Substitutions in a helical minibinder against an Emticicia DsrE family protein

The target was a DsrE family protein from Emticicia, and the sequence used may represent only one domain of it.

Target sequence: MKTFIQIFAIACGMMLMTFSNSYAQGKTHKLLIDLNSADTTDQATVLRQIRNLWREMPDTKVEVLIHGPAVAAIKKDTSPFAVQIEKLQKDGVVFAVCRNTMKRYKLTEADMLPTASFVPSAIAETVLKQEEGWSYQKAGH

The binder was a 64-residue miniprotein with this starting sequence: QSIPELRRKLMSLLQRKEQLLAQREANKGDPKASKEIEHAIEDVEDDIAVVKAQLKQEIKAAQQ

The predicted pose of the binder on its target:
Amino acid sequence: MKTFIQIFAIACGMMLMTFSNSYAQGKTHKLLIDLNSADTTDQATVLRQIRNLWREMPDTKVEVLIHGPAVAAIKKDTSPFAVQIEKLQKDGVVFAVCRNTMKRYKLTEADMLPTASFVPSAIAETVLKQEEGWSYQKAGH
Amino acid sequence: QSIPELRRKLMSLLQRKEQLLAQREANKGDPKASKEIEHAIEDVEDDIAVVKAQLKQEIKAAQQ
């Protein structure tokens, strides 16, 4: 009787620990934020939302996909958010700039903050990330 | 918003940030309070960056 109860309690404890460990370790949340707005309020909202997200879901991977007129947010000489972008990038955010946008605006990698990453095409990146299981959010208007 | 309104908003935000920095120093022995104050500092820094960008845009527009 005592031995059977101990075996059952150990099995239940191990099942609870495996669920807890699996839930804490195995599920990585991934968010792609699609930023195409020239509006500095929209751009700042993205940065605030990432910090709010991490307060609730601290291990979430985040990529900010920057294309179109949003490219102004990550230009080296004129970005209003250089400090915030650097800090978030150090904390693991990927700021991915669309090369097709850069070509359209005649910009090079040297024009971007050194923290920027680059992808060939914003629309292709949305396809690839969603196929990889990333959640998708369109930022701004 | 006009340039004078944006300058007043910027000054108000800078004063708010200064108050938060003082609160952070006063509460550095309380980890929960320090974390909440740090979040508020980050939020006000975002608002400052937006107002600075808006002010630059309005000054540039007024020079045309």

The site on the target was largely helical. One part was strongly basic, with R48, R51, R55 and K87 near the polar N52 and Q84. The other was mostly uncharged, comprising T40, T41, A44 and L47 together with the loop residues P80 and F81. The binder faced this surface with its second helix. All structures and binding outcomes described here were computed from models of the interface, and none was measured. Each variant was built on, and compared with, the best design up to that point, called the reference.

The first substitution was E42->K. Binder E42 packed against target R51 and formed salt bridges with target R51, R55 and K87. Predicted affinity fell sharply, and the starting design remained the reference. The variant could not be placed on the target with confidence, probably because a lysine both removed the salt bridges and brought positive charge into a basic cluster.

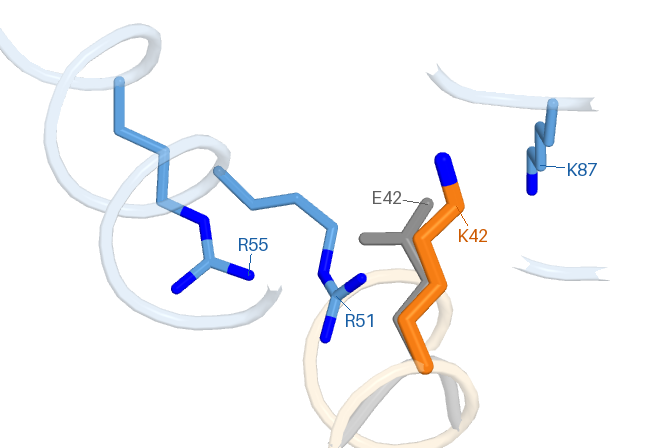
E42->K laid onto the reference pose near target R51, R55 and K87, with the old side chain in gray, the new one in orange and target residues in blue. Each close-up shows one of several predicted models, with close polar atoms joined by dashes; the text counts only contacts that most of the models share.

V50->G removed a binder side chain that rested on target T40 and F81. The predicted effect was negative, and the substitution was dropped. G50 made a backbone hydrogen bond to target T40, as did binder Q54, while binder D43 exchanged its salt bridge with target R48 for one with R55. In this background, the new polar contacts apparently did not compensate for the lost valine packing.

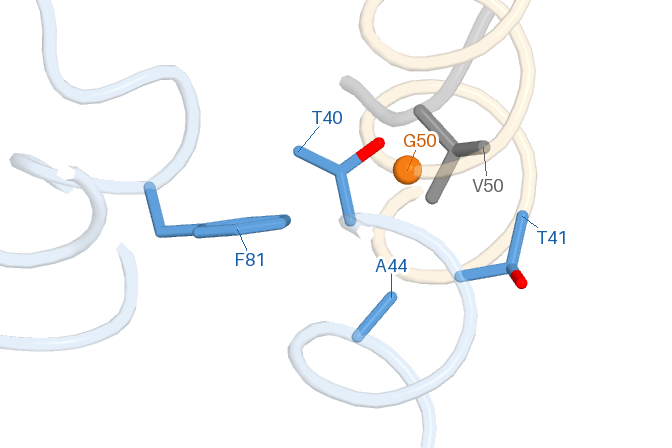
V50->G with target T40, T41, A44 and F81.

Binder D43, replaced in D43->N, had a salt bridge and a backbone hydrogen bond with target R48. The substitution was predicted to be advantageous, and this variant became the reference. N43 kept the backbone bond, packed against R48 and made a further hydrogen bond to it. Binder E36 gained a salt bridge with target R55, and binder H39 a hydrogen bond to target N52. A neutral amide may have suited this position because it could still bond to arginine while easing the crowding of negative charge among binder E42, D46 and D47.

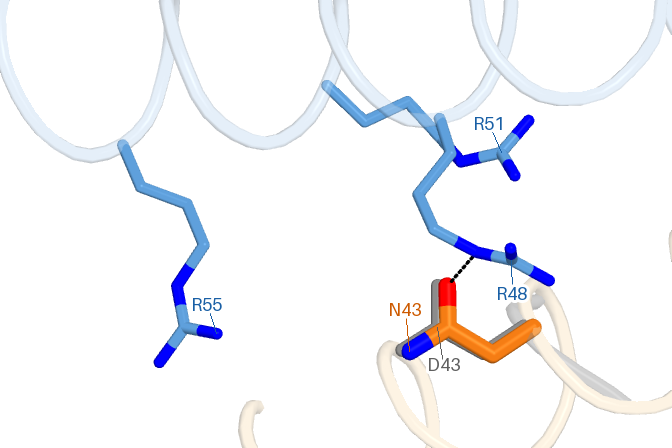
D43->N with target R48, R51 and R55.

K35->D reversed the charge of a binder residue that had no steady contact with the target. Predicted affinity rose, and D35 was carried forward alongside N43. The aspartate formed a salt bridge with target R55. The likely explanation was that an attractive charge had replaced a repulsive one at the edge of the basic patch.

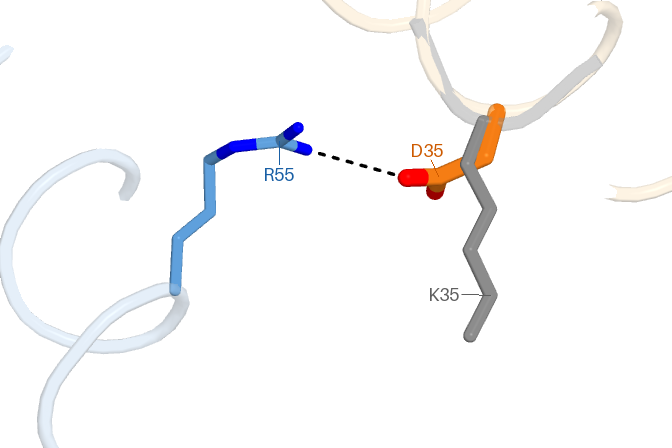
K35->D with target R55.

The next variant combined D46->I/A49->V/V50->G. Binder D46 had a salt bridge with target R51 and a hydrogen bond to target Q84, while binder A49 and V50 both lay against target F81. The result was a large predicted gain, and all three substitutions entered the reference. I46 packed on target A44, V49 reached both P80 and F81, and G50 made a backbone hydrogen bond to T40. Binder H39 gained packing and hydrogen bonds with target R51, whereas binder N43 lost its hydrogen bonds to target R48. No single substitution could be credited, particularly as V50->G alone had been unfavorable in an earlier background. One possibility was that the larger hydrophobic residues at 46 and 49 supplied the packing that glycine gave up, while glycine let the helix sit close to the target.

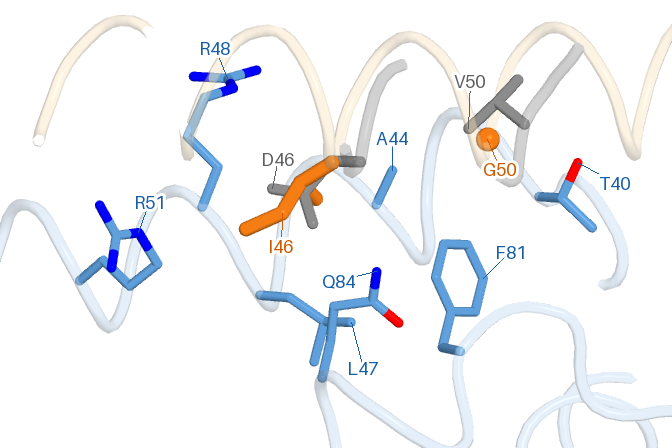
D46->I and V50->G with target T40, A44, L47, R48, R51, F81 and Q84.

A53->Q lengthened a binder side chain that touched target T40 and P80. It was predicted to be tolerated, with no clear benefit, and the reference was retained. Glutamine packed against the same residues and added no hydrogen bond, suggesting that there was room for its extra length but little use for it.

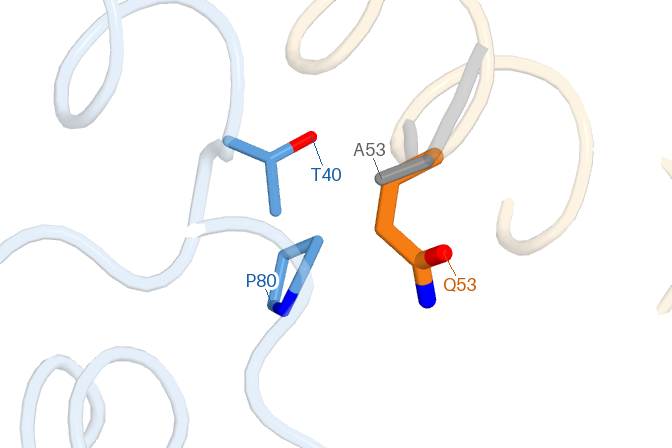
A53->Q with target T40 and P80.

E42->K was then tested in the current reference, where binder E42 packed on target R51 and paired with R51 and K87. The substitution was predicted to be severely damaging and was discarded. Once again, no reliable binding arrangement emerged. The improvements elsewhere on the helix evidently could not offset a positive charge facing these basic residues.

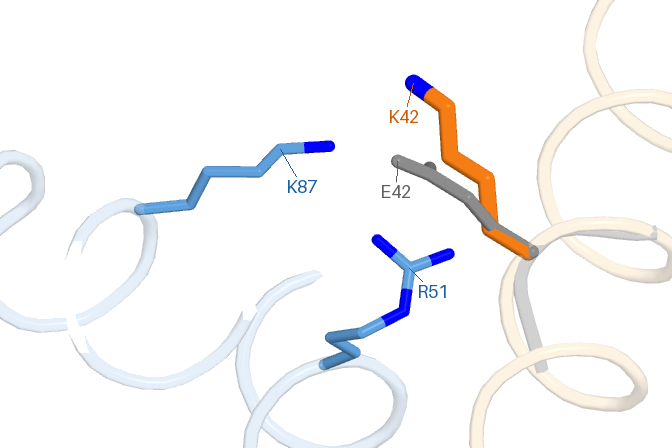
E42->K laid onto the reference pose near target R51 and K87.

In V51->H, the original binder valine lay against target T41. Predicted affinity was essentially unchanged, so valine stayed. Histidine made the same contact, which suggested that this position did not depend on a small hydrophobic side chain.

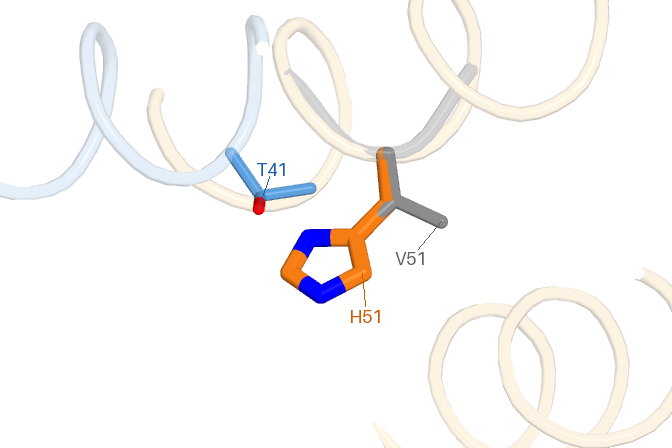
V51->H with target T41.

Q1->R altered the binder's N-terminal loop, where Q1 was hydrogen bonded to target T41. The predicted effect was neutral, and the substitution was not adopted. Arginine preserved the hydrogen bond and formed no salt bridge, so either long polar side chain seemed able to serve.

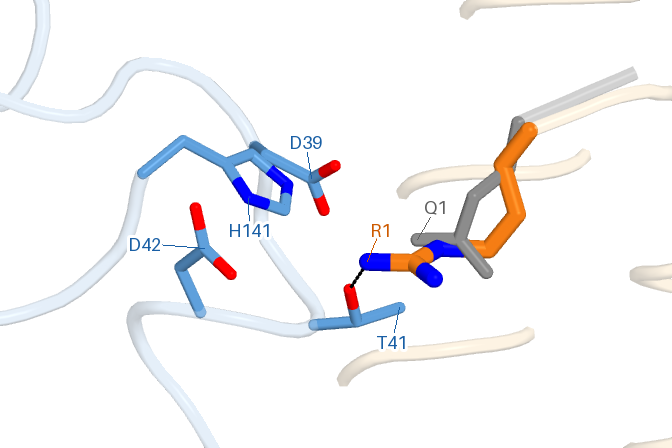
Q1->R with target D39, T41, D42 and H141.

D47->E added one methylene group to a binder residue that both packed against target R48 and formed a salt bridge with it. A large predicted loss followed, and D47 was kept. Glutamate still touched R48, but the salt bridge was gone. Binder I46 gained contact with target L47, and binder V51 lost contact with target T41. The longer side chain probably carried its carboxylate out of position for the arginine, so that conserving charge was not enough.

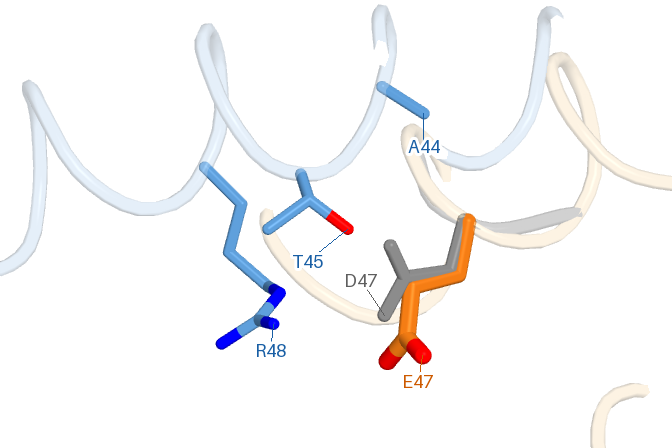
D47->E with target A44, T45 and R48.

Q54->N shortened a binder amide by the same amount. Q54 packed on target D39 and T41 and was hydrogen bonded to both the backbone and the side chain of target T40. The substitution was predicted to weaken binding greatly and was rejected. N54 retained a backbone hydrogen bond with T40 and the packing on T41, and it gained a hydrogen bond to D39, but the other bonds to T40 disappeared. Binder V51 also came away from T41. The full reach of glutamine appeared necessary to secure this end of the helix.

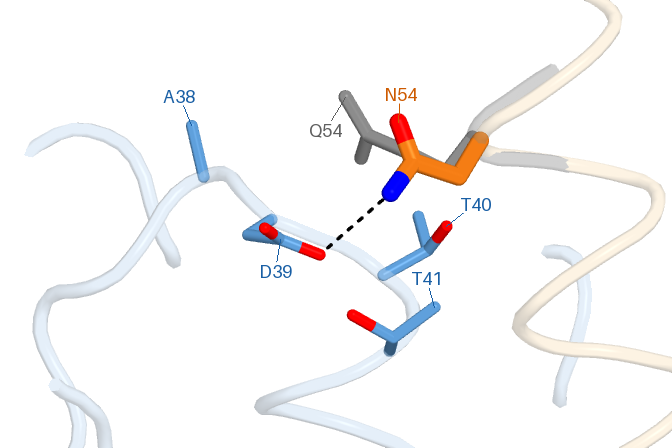
Q54->N with target A38, D39, T40 and T41.

D35->K/N43->D/V49->A returned three binder positions to their starting residues. In the reference, D35 paired with target R55, N43 packed on target R48 and was hydrogen bonded to R51 and N52, and V49 covered target P80 and F81. Predicted affinity dropped steeply, and the reference stood. K35 had no steady partner, D43 traded the hydrogen bonds for a salt bridge with R55, and A49 touched only F81. Binder H39 lost its contacts with target R51 and bonded to R55, while binder I46 picked up target L47 and R48. The outcome agreed with the earlier predicted gains at 35 and 43, although it could not be apportioned among the substitutions.

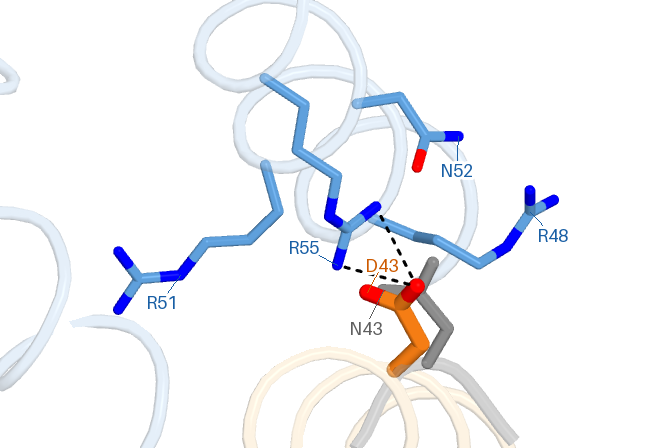
N43->D with target R48, R51, N52 and R55.

N43->D/V49->A/G50->V repeated two of those reversions and also replaced binder G50, whose backbone was hydrogen bonded to target T40. The predicted effect was strongly negative, and none of the three was kept. D43 formed a salt bridge and a backbone hydrogen bond with target R48, A49 lost target P80, and V50 packed on F81 without the bond to T40. Binder H39 again lost target R51. New contacts, including a salt bridge from binder E45 to target K87, did not make up the difference. This suggested that I46 was insufficient without its accompanying residues, though the responsible reversion was not isolated.

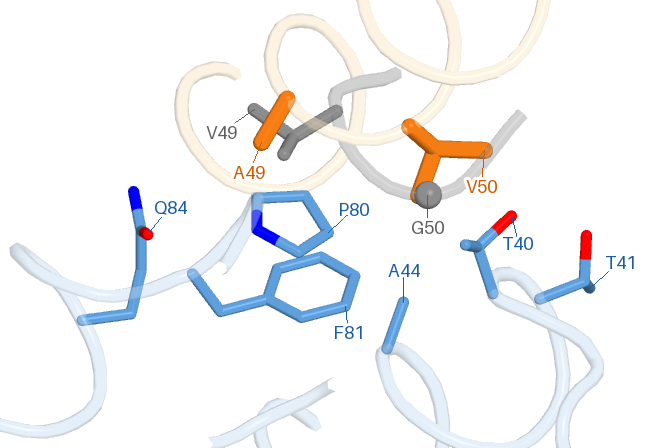
G50->V and V49->A with target T40, T41, A44, P80, F81 and Q84.

E42->R/I46->F/G50->A changed the binder residues that contacted, respectively, target R51 and K87, target A44, and target T40. The combination was predicted to be highly damaging and was set aside. Its position on the target was too uncertain for contacts to be assigned. Given the behavior of lysine at 42, the arginine alone might have accounted for this, so the individual effects of F46 and A50 remained unknown.

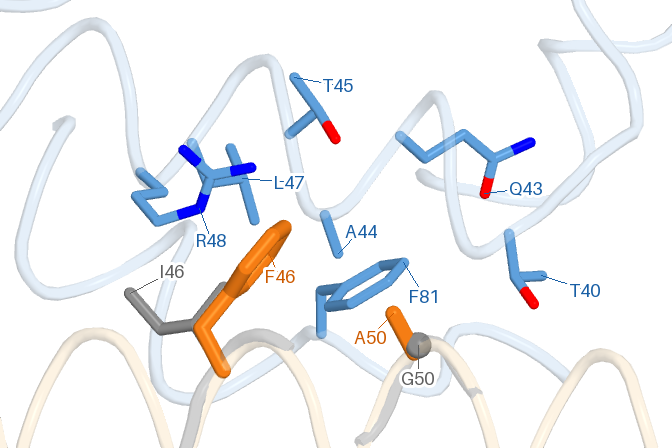
I46->F and G50->A laid onto the reference pose near target T40, A44, L47, R48 and F81.

G50->P changed only the binder glycine whose backbone bonded to target T40. Predicted affinity fell by a wide margin, and glycine was retained. Proline packed against target T40, T41 and A44, but the hydrogen bond was lost. Further along the helix, binder H39 lost its hydrogen bonds to target R51, and binder E42 no longer packed on that arginine. Proline lacks a backbone NH and tends to distort helices, which probably outweighed its added packing.

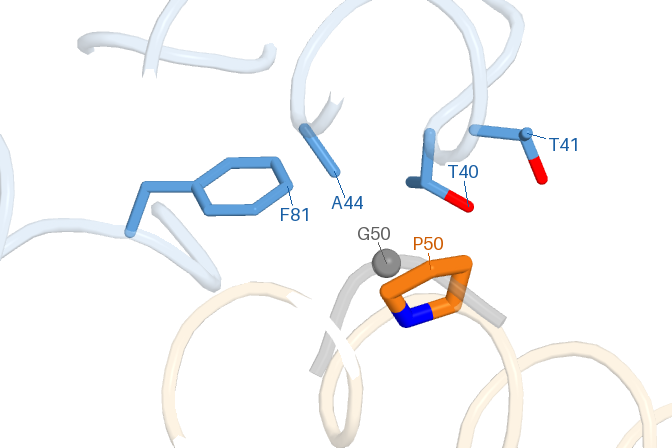
G50->P with target T40, T41, A44 and F81.

A53->G removed the binder methyl group that rested on target T40 and P80. Little changed in predicted affinity, and alanine stayed in the reference. Glycine only grazed T40, binder V51 lost target T41, and binder Q54 lost a hydrogen bond to T40. Binder Q57, however, gained a hydrogen bond to the backbone of target A38, which may have compensated. Together with the glutamine variant, this indicated that position 53 was permissive.

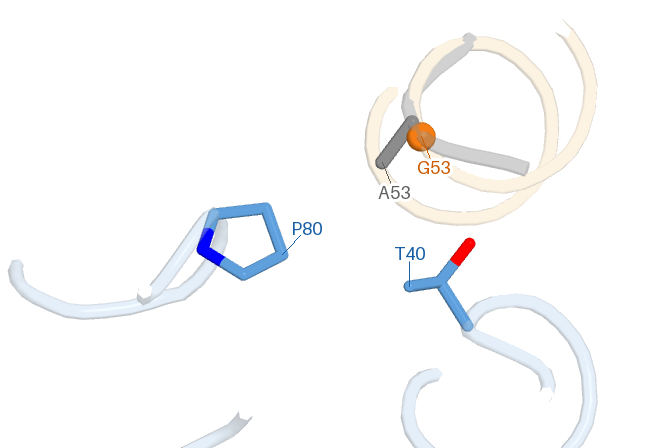
A53->G with target T40 and P80.

I46->E placed an acid where the binder isoleucine packed on target A44. The predicted loss was large, the reference was unchanged, and the variant had no dependable modelled position on the target. Aspartate at 46 had paired with target R51 in earlier designs, so negative charge was not excluded in every setting. More plausibly, the helix as now seated relied on nonpolar contact with A44, and a longer, charged side chain could not provide it.

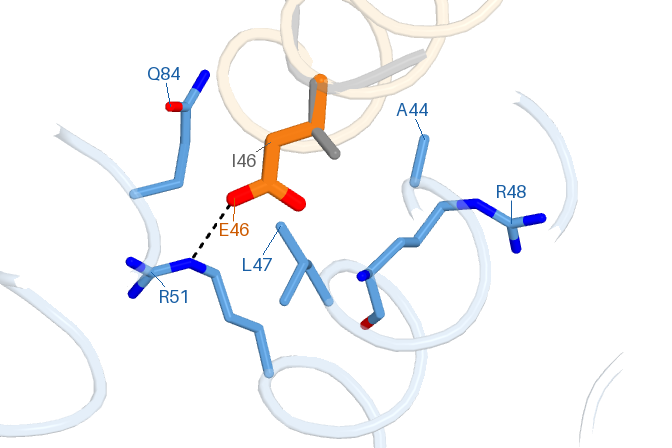
I46->E laid out with target A44, L47, R48, R51 and Q84.

The best design overall was therefore the variant carrying K35->D/D43->N/D46->I/A49->V/V50->G. Its interface was modelled with confidence, and its predicted affinity was far higher than that of the starting design.

Final sequence: QSIPELRRKLMSLLQRKEQLLAQREANKGDPKASDEIEHAIENVEIDIVGVKAQLKQEIKAAQQ

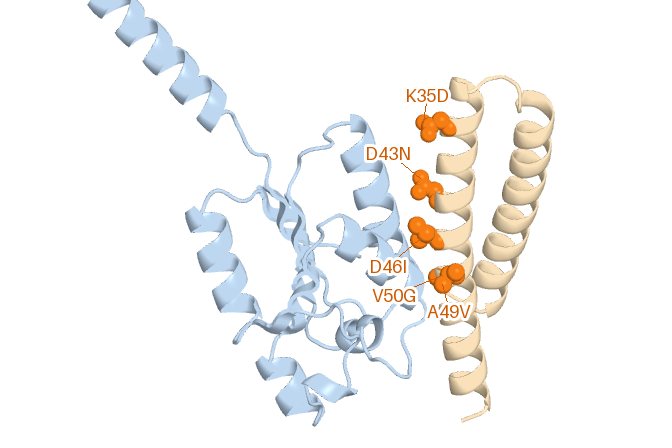
The final complex, with the target in pale blue, the binder in pale orange and the side chains that differ from the start as orange spheres.

Taken together, the predictions favored a binder helix with acids precisely placed against the target's basic patch: aspartate at 35 for R55, glutamate at 42 for R51 and K87, and the short aspartate at 47 for R48. Among these acids, a neutral asparagine was preferred at 43, where it joined binder H39 in hydrogen bonding to target R51 and N52. Against the uncharged part of the site, the predictions favored I46, V49 and G50 as a set, providing hydrophobic packing on target A44, P80 and F81 and a backbone bond to T40, with glutamine at 54 also engaging T40. Binder positions 1, 51 and 53 accepted the alternatives tested without predicted benefit. The changes to avoid were positive charge at 35 and especially 42, glutamate at 46 or 47, a shorter amide at 54, proline at 50, and glycine at 50 without its supporting substitutions.